The target was a DUF3108 domain-containing protein from Maricaulis sp. Its binding site combined strands carrying hydrophobic and polar side chains with neighbouring loops and short helical stretches, and the binder was a nanobody (VHH). Every structure and binding outcome described here was computed rather than measured.

Target sequence: MFSSLLSACAAFIWFSSAHAQEVDYLDRIDRERLASGEIHLGLFLNGQRDGSFHLGWQLDGDDIHAFDRSMLASQEIYETMDVRLAANDLSPRSADIRFHAGLDIFEFDVDFEPNSVSNTITTTRPRGEDSTQTLSAPLPDGTLARVTAFILPAIMHLEVGESMRFDWYALLSHGVAQITLSAVERVEIETPAGPFTTTRIELRGGAPENDIFVDTESGDIVRIDVLGQDMSFLKLADD

Starting nanobody: DVQLVESGGGLVQPGGSLRLSCAASESISSIFMLAWYRQGPGEQRELVAVIMRNGFTEYADSVKGRFTISRDNAKNMVYLLMSNLRPEDTAVYYCNRYGANPWGQGTQVTVSS

Predicted structure:
């Protein structure tokens, strides 16, 4: 009994924490959740409400149409993003991003090809000339858009000890980052919407790095942390 | 228009370190995106690192883990700390408002054995 209990606990702890089992995201997609969904969280900077994060997605023929609207009010940052992904494998087709930073406006018109990307950047400033530049880079096969790293936890069921790897296109640096998502622990958290029992998923390799907390009951993302800053996105009370 | 002047380049051996500086003619506290670019012989100018006013940074894959961008709004300075330098880091380095005209003269970094 005592040896069996220790072995069972050790085996469970070993299995759930000792090593990660790599999974292929294509085998784990919940198609009902992929057809439509959203993540709507309040942003807290230094413990105070300072904005919001709203990512929605919807199946549209052979594409997933993802839309993001984010705000950091005290920093005068406002972002909208419109991304088209192939519904079958979530490979990116295009991204249109508008990023306000005070009175400066940055627009990114991104076109994806199987092994390359083209990014046309338009910058509008209140003083000085507007500028446009077009940058091109090769892409490894299977390179994803950054937004997909936040959709995947919401449309999959990752168990503690499971992980996945992929590359993503890093918008600001025009590069490719090697990314891991790792379900590392079950943890109870507090949010303005109440307590949740969650799976904590580590998003690593890109910038910024995040912890993503998925409610074990609903499968919804209820918290996202931005590592290196006192910045968190939390599920708000419904009313 | 803000003028950005690069300095601190030089000749270094592989594995060495160097700190580039960028002095602004006006306050940078309102400039949301500041970046370092580089251009090697016969190459196109490429982004090396970007820093936002809120401290968020992003790096080209080729320099990640070796280079650090920072800004000091009080001193109107942008820095690039380069470590573990390689011959392929040889380039003219430019400080810029994330792709805005005009560009400065840059500062030459040469890494040679």
């Amino acid at each position: 009994m005592f040896s069996s209990l220790l072995s069972a606990c050790a085996a469970f702890i070993w299995f759930s924490s000792a090593h990660a089992q790599e999974v292929d995201y294509l085998d784990r997609i919940d198609r009902e959740r992929l057809a439509s969904g959203e993540i709507h969280l309040g942003l807290f900077l230094n413990g105070q409400r300072d904005g919001s994060f709203h990512l929605g997605w919807q199946l549209d023929g052979d594409d997933i149409h993802a839309f993001d609207r984010s705000m950091l009010a005290s920093q005068e940052i406002y972002e909208t993003m419109d991304v088209r992904l192939a519904a079958n494998d979530l490979s990116p087709r295009s991204a249109d991003i508008r990023f306000h930073a005070g009175l400066d406006i940055f627009e990114f018109d991104v076109d994806f090809e199987p092994n390359s990307v083209s990014n046309t950047i338009t910058t509008t400033r209140p003083r000085g000339e507007d500028s446009t530049q077009t940058l091109s880079a090769p892409l490894p096969d299977g390179t994803l858009a950054r937004v997909t790293a936040f959709i995947l936890p919401a449309i999959m069921h990752l168990e503690v000890g499971e992980s996945m790897r992929f590359d993503w296109y890093a918008l600001l640096s025009h590069g490719v980052a090697q990314i891991t998502l790792s379900a590392v622990e079950r943890v109870e958290i507090e949010t303005p919407a109440g307590p949740f029992t969650t799976t904590r998923i580590e998003l690593r390799g890109g910038a910024p790095e995040n912890d993503i907390f998925v409610d074990t009951e609903s499968g919804d993302i209820v918290r996202i942390d931005v590592l290196g800053q006192d910045m968190s996105f939390l599920k708000l009370a419904d009313d | 228009d803000v003028q950005l002047v690069e300095s601190g380049g030089g000749l270094v051996q592989p594995g060495g370190s160097l700190r580039l500086s960028c002095a602004a003619s006006e306050s940078i506290s309102s400039i949301f995106m500041l970046a370092w670019y580089r251009q090697g012989p016969g190459e196109q100018r490429e982004l090396v690192a970007v820093i936002m006013r809120n401290g968020f940074t992003e790096y080209a894959d080729s320099v990640k883990g070796r280079f650090t961008i920072s800004r000091d709004n009080a001193k109107n300075m942008v820095y690039l700390l380069m470590s573990n330098l390689r011959p392929e880091d040889t380039a003219v380095y430019y400080c810029n408002r994330y792709g805005a005209n005009p560009w400065g003269q840059g500062t030459q970094v040469t890494v040679s054995s």

Numbering runs sequentially along each chain, without an antibody scheme. In the starting model, the nanobody's CDR1 lay against target Ile77, Phe99, Ala101 and Phe106, while CDR2 reached target Gln75, Leu172, Ser173 and Pro208. CDR3 met target Asp104, Phe106, Phe108, Arg125 and Leu172. All mutations were in the nanobody, and each design was compared with its parent sequence, meaning the best one up to that point.

If p.Arg53Lys+p.Tyr98Leu were made, the prediction said, binding would probably be severely compromised. In CDR2, Arg53 had hydrogen bonded to the backbone of target Gln75, whereas lysine found no lasting partner. In CDR3, Tyr98 had rested against target Phe106, Phe108 and Leu172 and bonded to the Leu172 backbone, but leucine only grazed that patch. Leucine lacks both the ring and the hydroxyl, which plausibly explained much of the loss, although the two mutations were not separated.

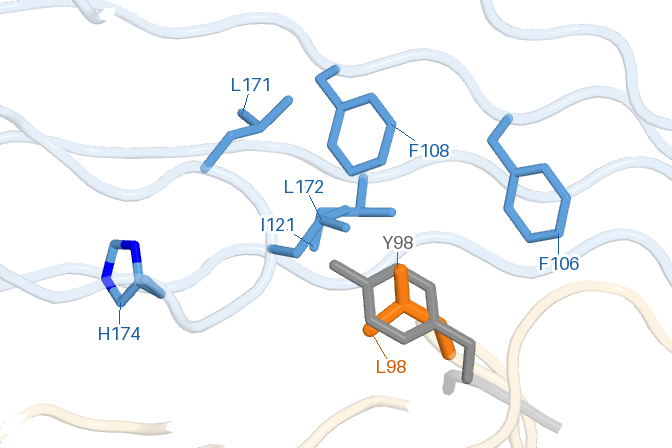
Close-up of p.Tyr98Leu, with the old side chain gray, the new one orange and target residues, including Phe106, Phe108 and Leu172, blue. Only one of the repeated predictions is pictured each time, with dashes for its possible hydrogen bonds; the text goes by what most predictions agree on, which may be fewer bonds.

What p.Met52Glu+p.Phe56Ser did, basically, was reduce predicted binding. Both positions sat in CDR2. Met52 had leaned on target Phe99, and the glutamate lay against target Leu172 instead. Phe56 had covered target Pro208, while the small serine hardly reached Pro208 or Gln229. Putting a charge beside a greasy surface and removing a large ring could each have been costly. New contacts elsewhere, including a salt bridge from binder Asp1 to target Arg125, did not make up the difference.

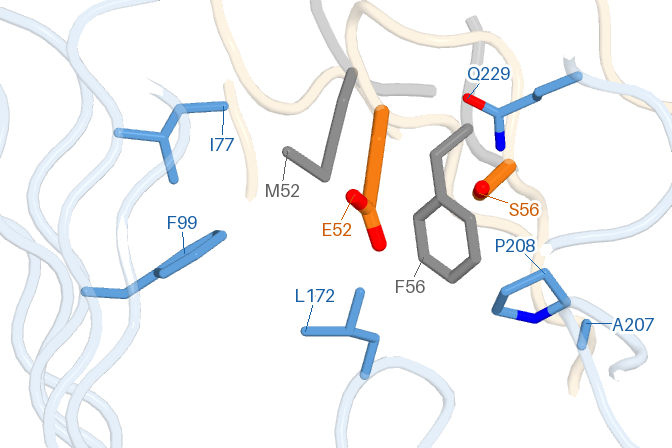
The mutations p.Met52Glu+p.Phe56Ser are shown with target Ile77, Phe99, Leu172, Pro208 and Gln229.

Once p.Phe56Leu+p.Tyr98Ser was made, the modelled interaction was badly undermined. The nanobody could no longer be placed reliably on the target, so there were no new contacts to interpret. The parent sequence had used Phe56 against target Pro208 and Tyr98 against target Phe106, Phe108 and Leu172. Stripping an aromatic ring from both CDR2 and CDR3 probably removed too much complementary surface.

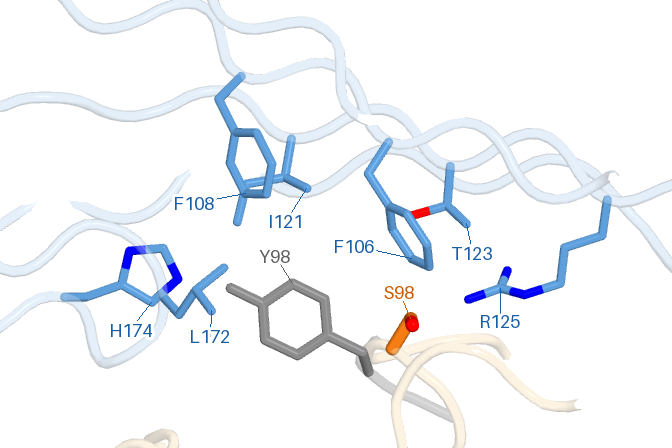
Here p.Tyr98Ser is overlaid on the parent's pose, near target Phe106, Phe108 and Leu172.

For variant p.Asn101Gly, predicted affinity was higher than for the parent sequence. Asn101 in CDR3 had made no persistent contact, and glycine merely brushed target Glu129, so direct contacts did not explain the gain. Nearby, binder Gly99 gained a backbone hydrogen bond to target Ser131, and binder Arg97 traded its backbone bond to target Arg125 for packing against that residue. Glycine's flexibility may have let the loop settle differently. This design became the parent sequence.

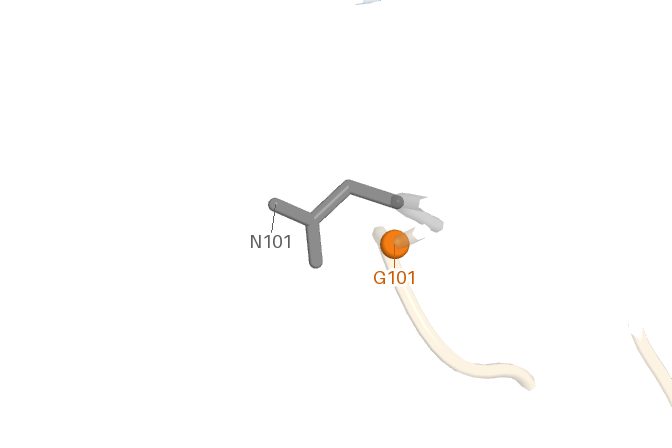
The site of p.Asn101Gly is shown, with no target residue near enough to draw.

Put simply, p.Glu58Tyr+p.Gly99Asp was predicted to make the nanobody stick far less tightly. No trustworthy binding arrangement emerged. Glu58 in CDR2 had fitted against target Ala170, Leu172 and Ser173, hydrogen bonding to the backbone there and to the Ser173 side chain. Gly99 in CDR3 had supplied the backbone bond to target Ser131. A bulky tyrosine might have disrupted the glutamate's network, or aspartate might have brought a poorly accommodated charge into the interface.

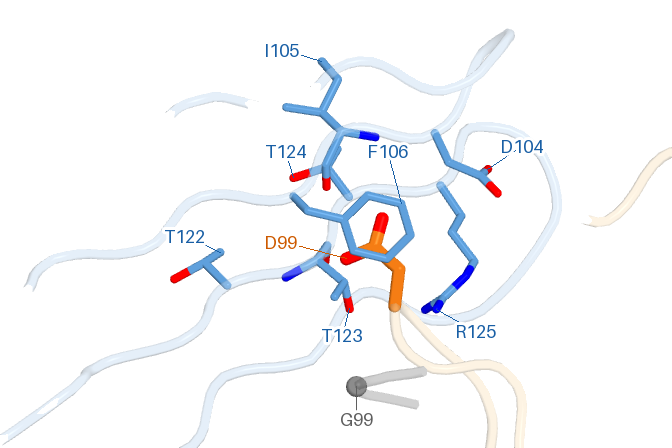
The p.Gly99Asp mutation is laid onto the parent's pose, beside target Asp104, Phe106, Thr123 and Arg125.

The p.Met52Leu+p.Phe56Tyr variant's computed affinity was roughly maintained. In this parent sequence, Met52 lay against target Leu172, a contact that became marginal with leucine. Phe56 had touched target Pro208, Val226, Gln229 and Met231. Tyrosine shifted to target Leu172, Ala207 and Pro208 and hydrogen bonded to the Ala207 backbone. These conservative CDR2 changes seemed to exchange one set of contacts for another of similar worth, and neither was kept.

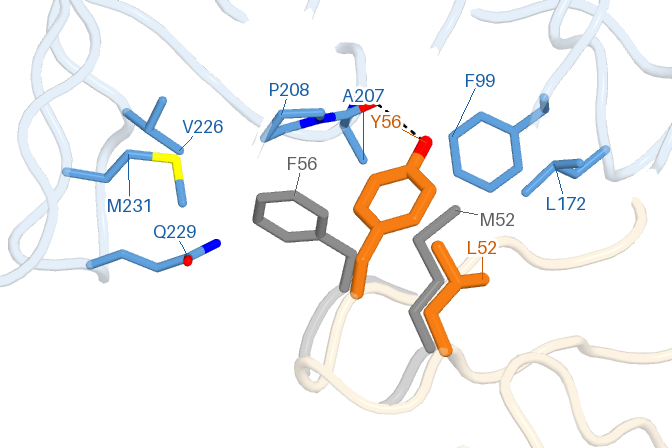
The pair p.Met52Leu+p.Phe56Tyr appears with target Leu172, Ala207, Pro208, Val226, Gln229 and Met231.

If p.Phe32Lys+p.Gly101Arg were introduced, binding would be expected to suffer greatly. Phe32 in CDR1 had nestled against target Ile77 and Ala101. Lysine lay along target Ala101 and Gly102 and formed a salt bridge with target Glu76. Arginine at 101, like glycine, only skimmed target Glu129, and binder Arg97 lost its packing on target Arg125. The lysine's charge may have suited a partly hydrophobic spot poorly, or the arginine may have disturbed CDR3. Either way, a new salt bridge was no guarantee of improvement.

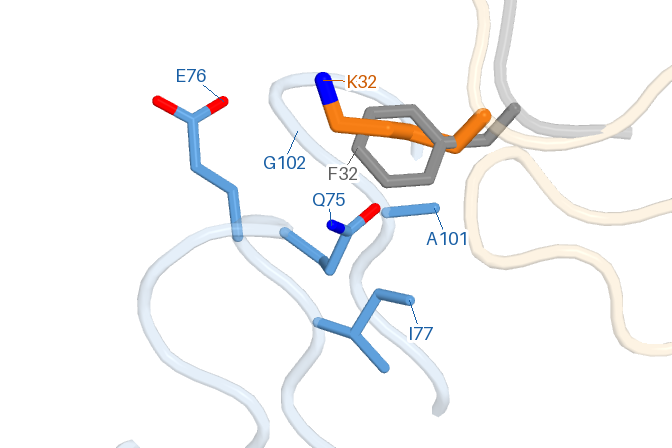
Close-up of p.Phe32Lys with target Gln75, Glu76, Ile77, Ala101 and Gly102.

What p.Tyr59Asp+p.Gly99Asn did was boost predicted binding. Tyr59 in CDR2 had made a backbone hydrogen bond to target Ser173, which aspartate scarcely contacted. In CDR3, Asn99 retained glycine's backbone bond to target Ser131 and added packing against target Ile121 and Gln133. It also hydrogen bonded to the Ile121 backbone and to target Thr123, Ser131 and Gln133. A neutral amide can both donate and accept hydrogen bonds, a good match for these polar strand residues. That made Asn99 the likelier contributor, though it was never tested alone. Both mutations were carried forward.

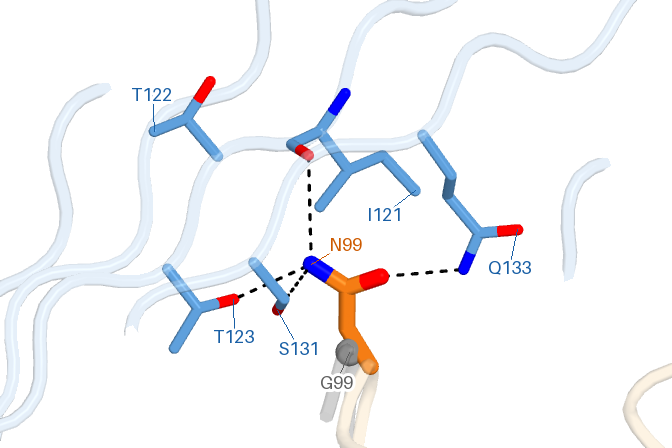
The p.Gly99Asn mutation is drawn among target Ile121, Thr122, Thr123, Ser131 and Gln133.

Once p.Phe32Ser+p.Gly101Gln was made, the predicted interaction was strengthened. Phe32 had been contacting target Ile77, Phe99 and Ala101. Serine kept the Ala101 contact and hydrogen bonded to target Asp104, while binder Met33 picked up target Phe99 and binder Asn54 settled against target Gln75. A small polar residue may have satisfied the aspartate while leaving room for its neighbours to fit. Neither glycine nor glutamine at 101 held a steady contact here, but an indirect effect could not be excluded. Both mutations entered the parent sequence.

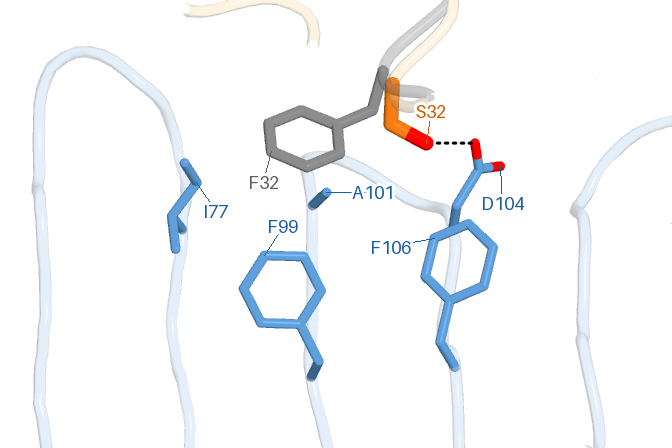
Close-up of p.Phe32Ser beside target Ile77, Phe99, Ala101, Asp104 and Phe106.

For variant p.Asp59Asn, computed affinity was similar to that of the parent sequence, which was retained. Both side chains made only glancing contact with target Ser173, although binder Glu58 gained packing on target Ala207. The negative charge at this CDR2 position therefore seemed dispensable.

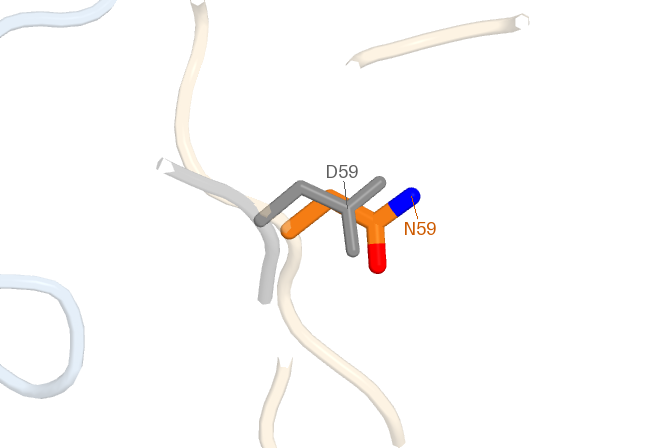
The p.Asp59Asn site is shown without target residues, none being close enough to draw.

Put simply, p.Asn54Ser+p.Phe56Tyr made the nanobody stick less tightly in the prediction. Asn54 in CDR2 had both hydrogen bonded to and rested on target Gln75, which the shorter serine hardly reached. Tyr56 again left the target's Val226, Gln229 and Met231 patch for Leu172, Ala207 and Pro208, and binder Lys64 lost its bond to the backbone of target Gly205. Because tyrosine had been tolerated earlier, suspicion fell on losing Asn54, though that earlier design had a different background and partner mutation.

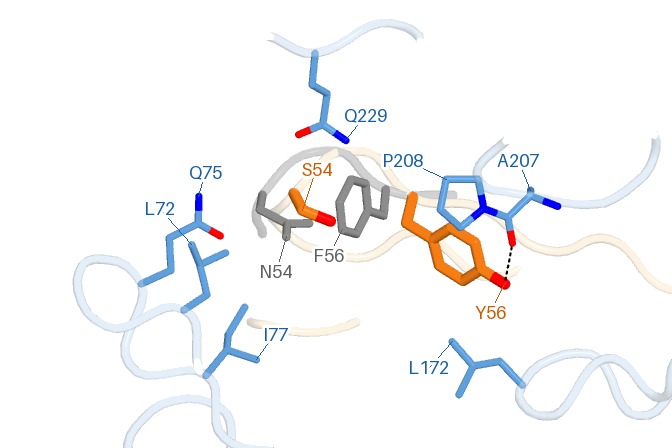
The pair p.Asn54Ser+p.Phe56Tyr is shown with target Gln75, Leu172, Ala207, Pro208 and Gln229.

The p.Tyr98Arg variant's predicted affinity decreased sharply, and the model gave no dependable placement for it. Tyr98 had packed against target Phe106, Phe108 and Leu172, bonded to the Leu172 backbone, and used its own backbone to bond to target Arg125. A flexible, charged arginine was presumably a poor substitute on that hydrophobic surface. This single mutation isolated the importance of position 98, which the earlier leucine and serine designs had only suggested.

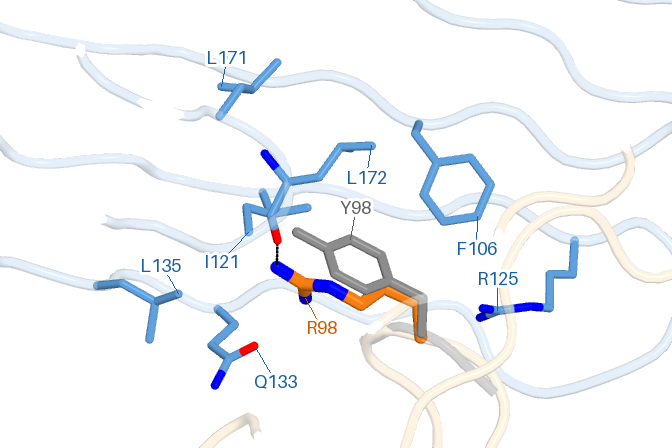
Close-up of p.Tyr98Arg with target Phe106, Ile121, Arg125, Leu171 and Leu172.

If p.Asp59Leu were made, predicted binding would be essentially untouched. Leucine sat at the fringe of target Ser173, just as aspartate had, and a salt bridge appearing between binder Glu26 and target Arg127 brought no evident benefit. Acidic, amide and hydrophobic side chains had now performed alike at 59, as one might expect of a peripheral position. The parent sequence stayed unchanged.

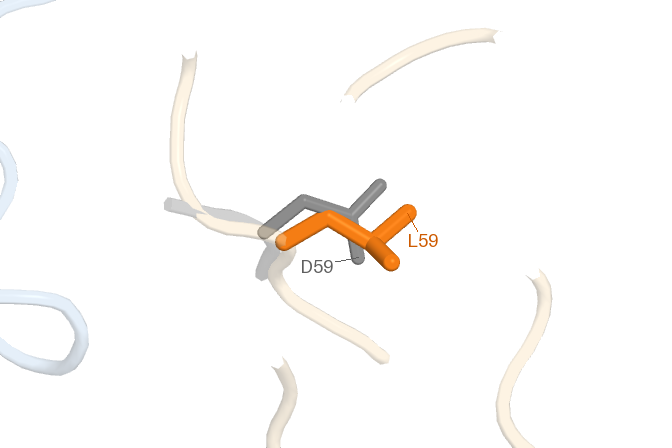
The p.Asp59Leu mutation is shown, with no target residue within drawing range.

What p.Arg97Gln did, basically, was leave modelled binding about where it was. Arg97 in CDR3 had pressed against target Arg125, placing like charges close together. Glutamine kept the packing and added a hydrogen bond to Arg125. That looked like better chemistry, and the contacts did not explain why it brought no gain. The mutation was not adopted.

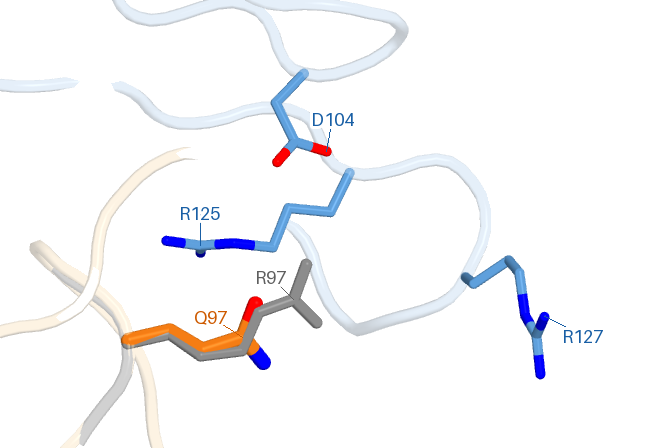
Close-up of p.Arg97Gln with target Asp104, Arg125 and Arg127.

The best design overall was p.Phe32Ser+p.Tyr59Asp+p.Gly99Asn+p.Asn101Gln, written relative to the starting nanobody. It was predicted to bind far better than the start, with a confidently modelled interface.

Final sequence: DVQLVESGGGLVQPGGSLRLSCAASESISSISMLAWYRQGPGEQRELVAVIMRNGFTEDADSVKGRFTISRDNAKNMVYLLMSNLRPEDTAVYYCNRYNAQPWGQGTQVTVSS

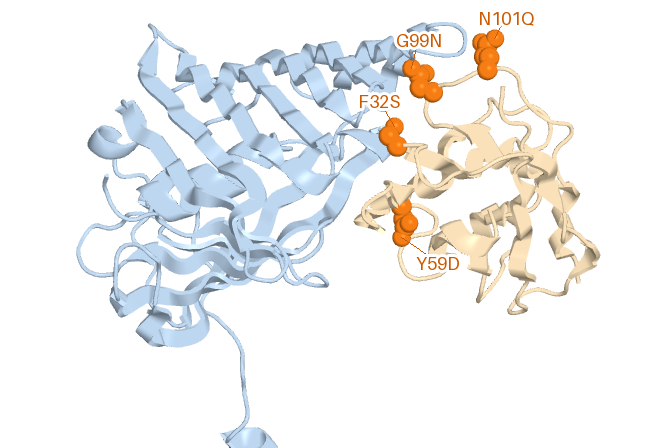
The whole final complex is shown with the target pale blue, the binder pale orange and the side chains that differ from the start as orange spheres.

Taken together, the predictions favored a binder with tyrosine at 98, offering a ring to target Phe106, Phe108 and Leu172 and a hydrogen bond to the adjacent backbone. The other preferences came from paired mutations and were less certain. They pointed to a neutral amide at 99 for the strands around target Thr123, Ser131 and Gln133, and a small hydroxyl side chain at 32 for target Asp104. In CDR2 they favored keeping Glu58 against target Leu172 and Ser173, Arg53 and Asn54 against target Gln75, a hydrophobic residue at 52 and an aromatic one at 56.

Binder position 59 tolerated varied chemistry, 97 accepted glutamine as well as arginine, and glycine and glutamine at 101 both appeared in improved designs. The predictions most clearly disfavored replacing Tyr98. They also argued against designs that shrank 54 or 56, put a bulky ring at 58, or introduced charge at 32, 52, 99 or 101.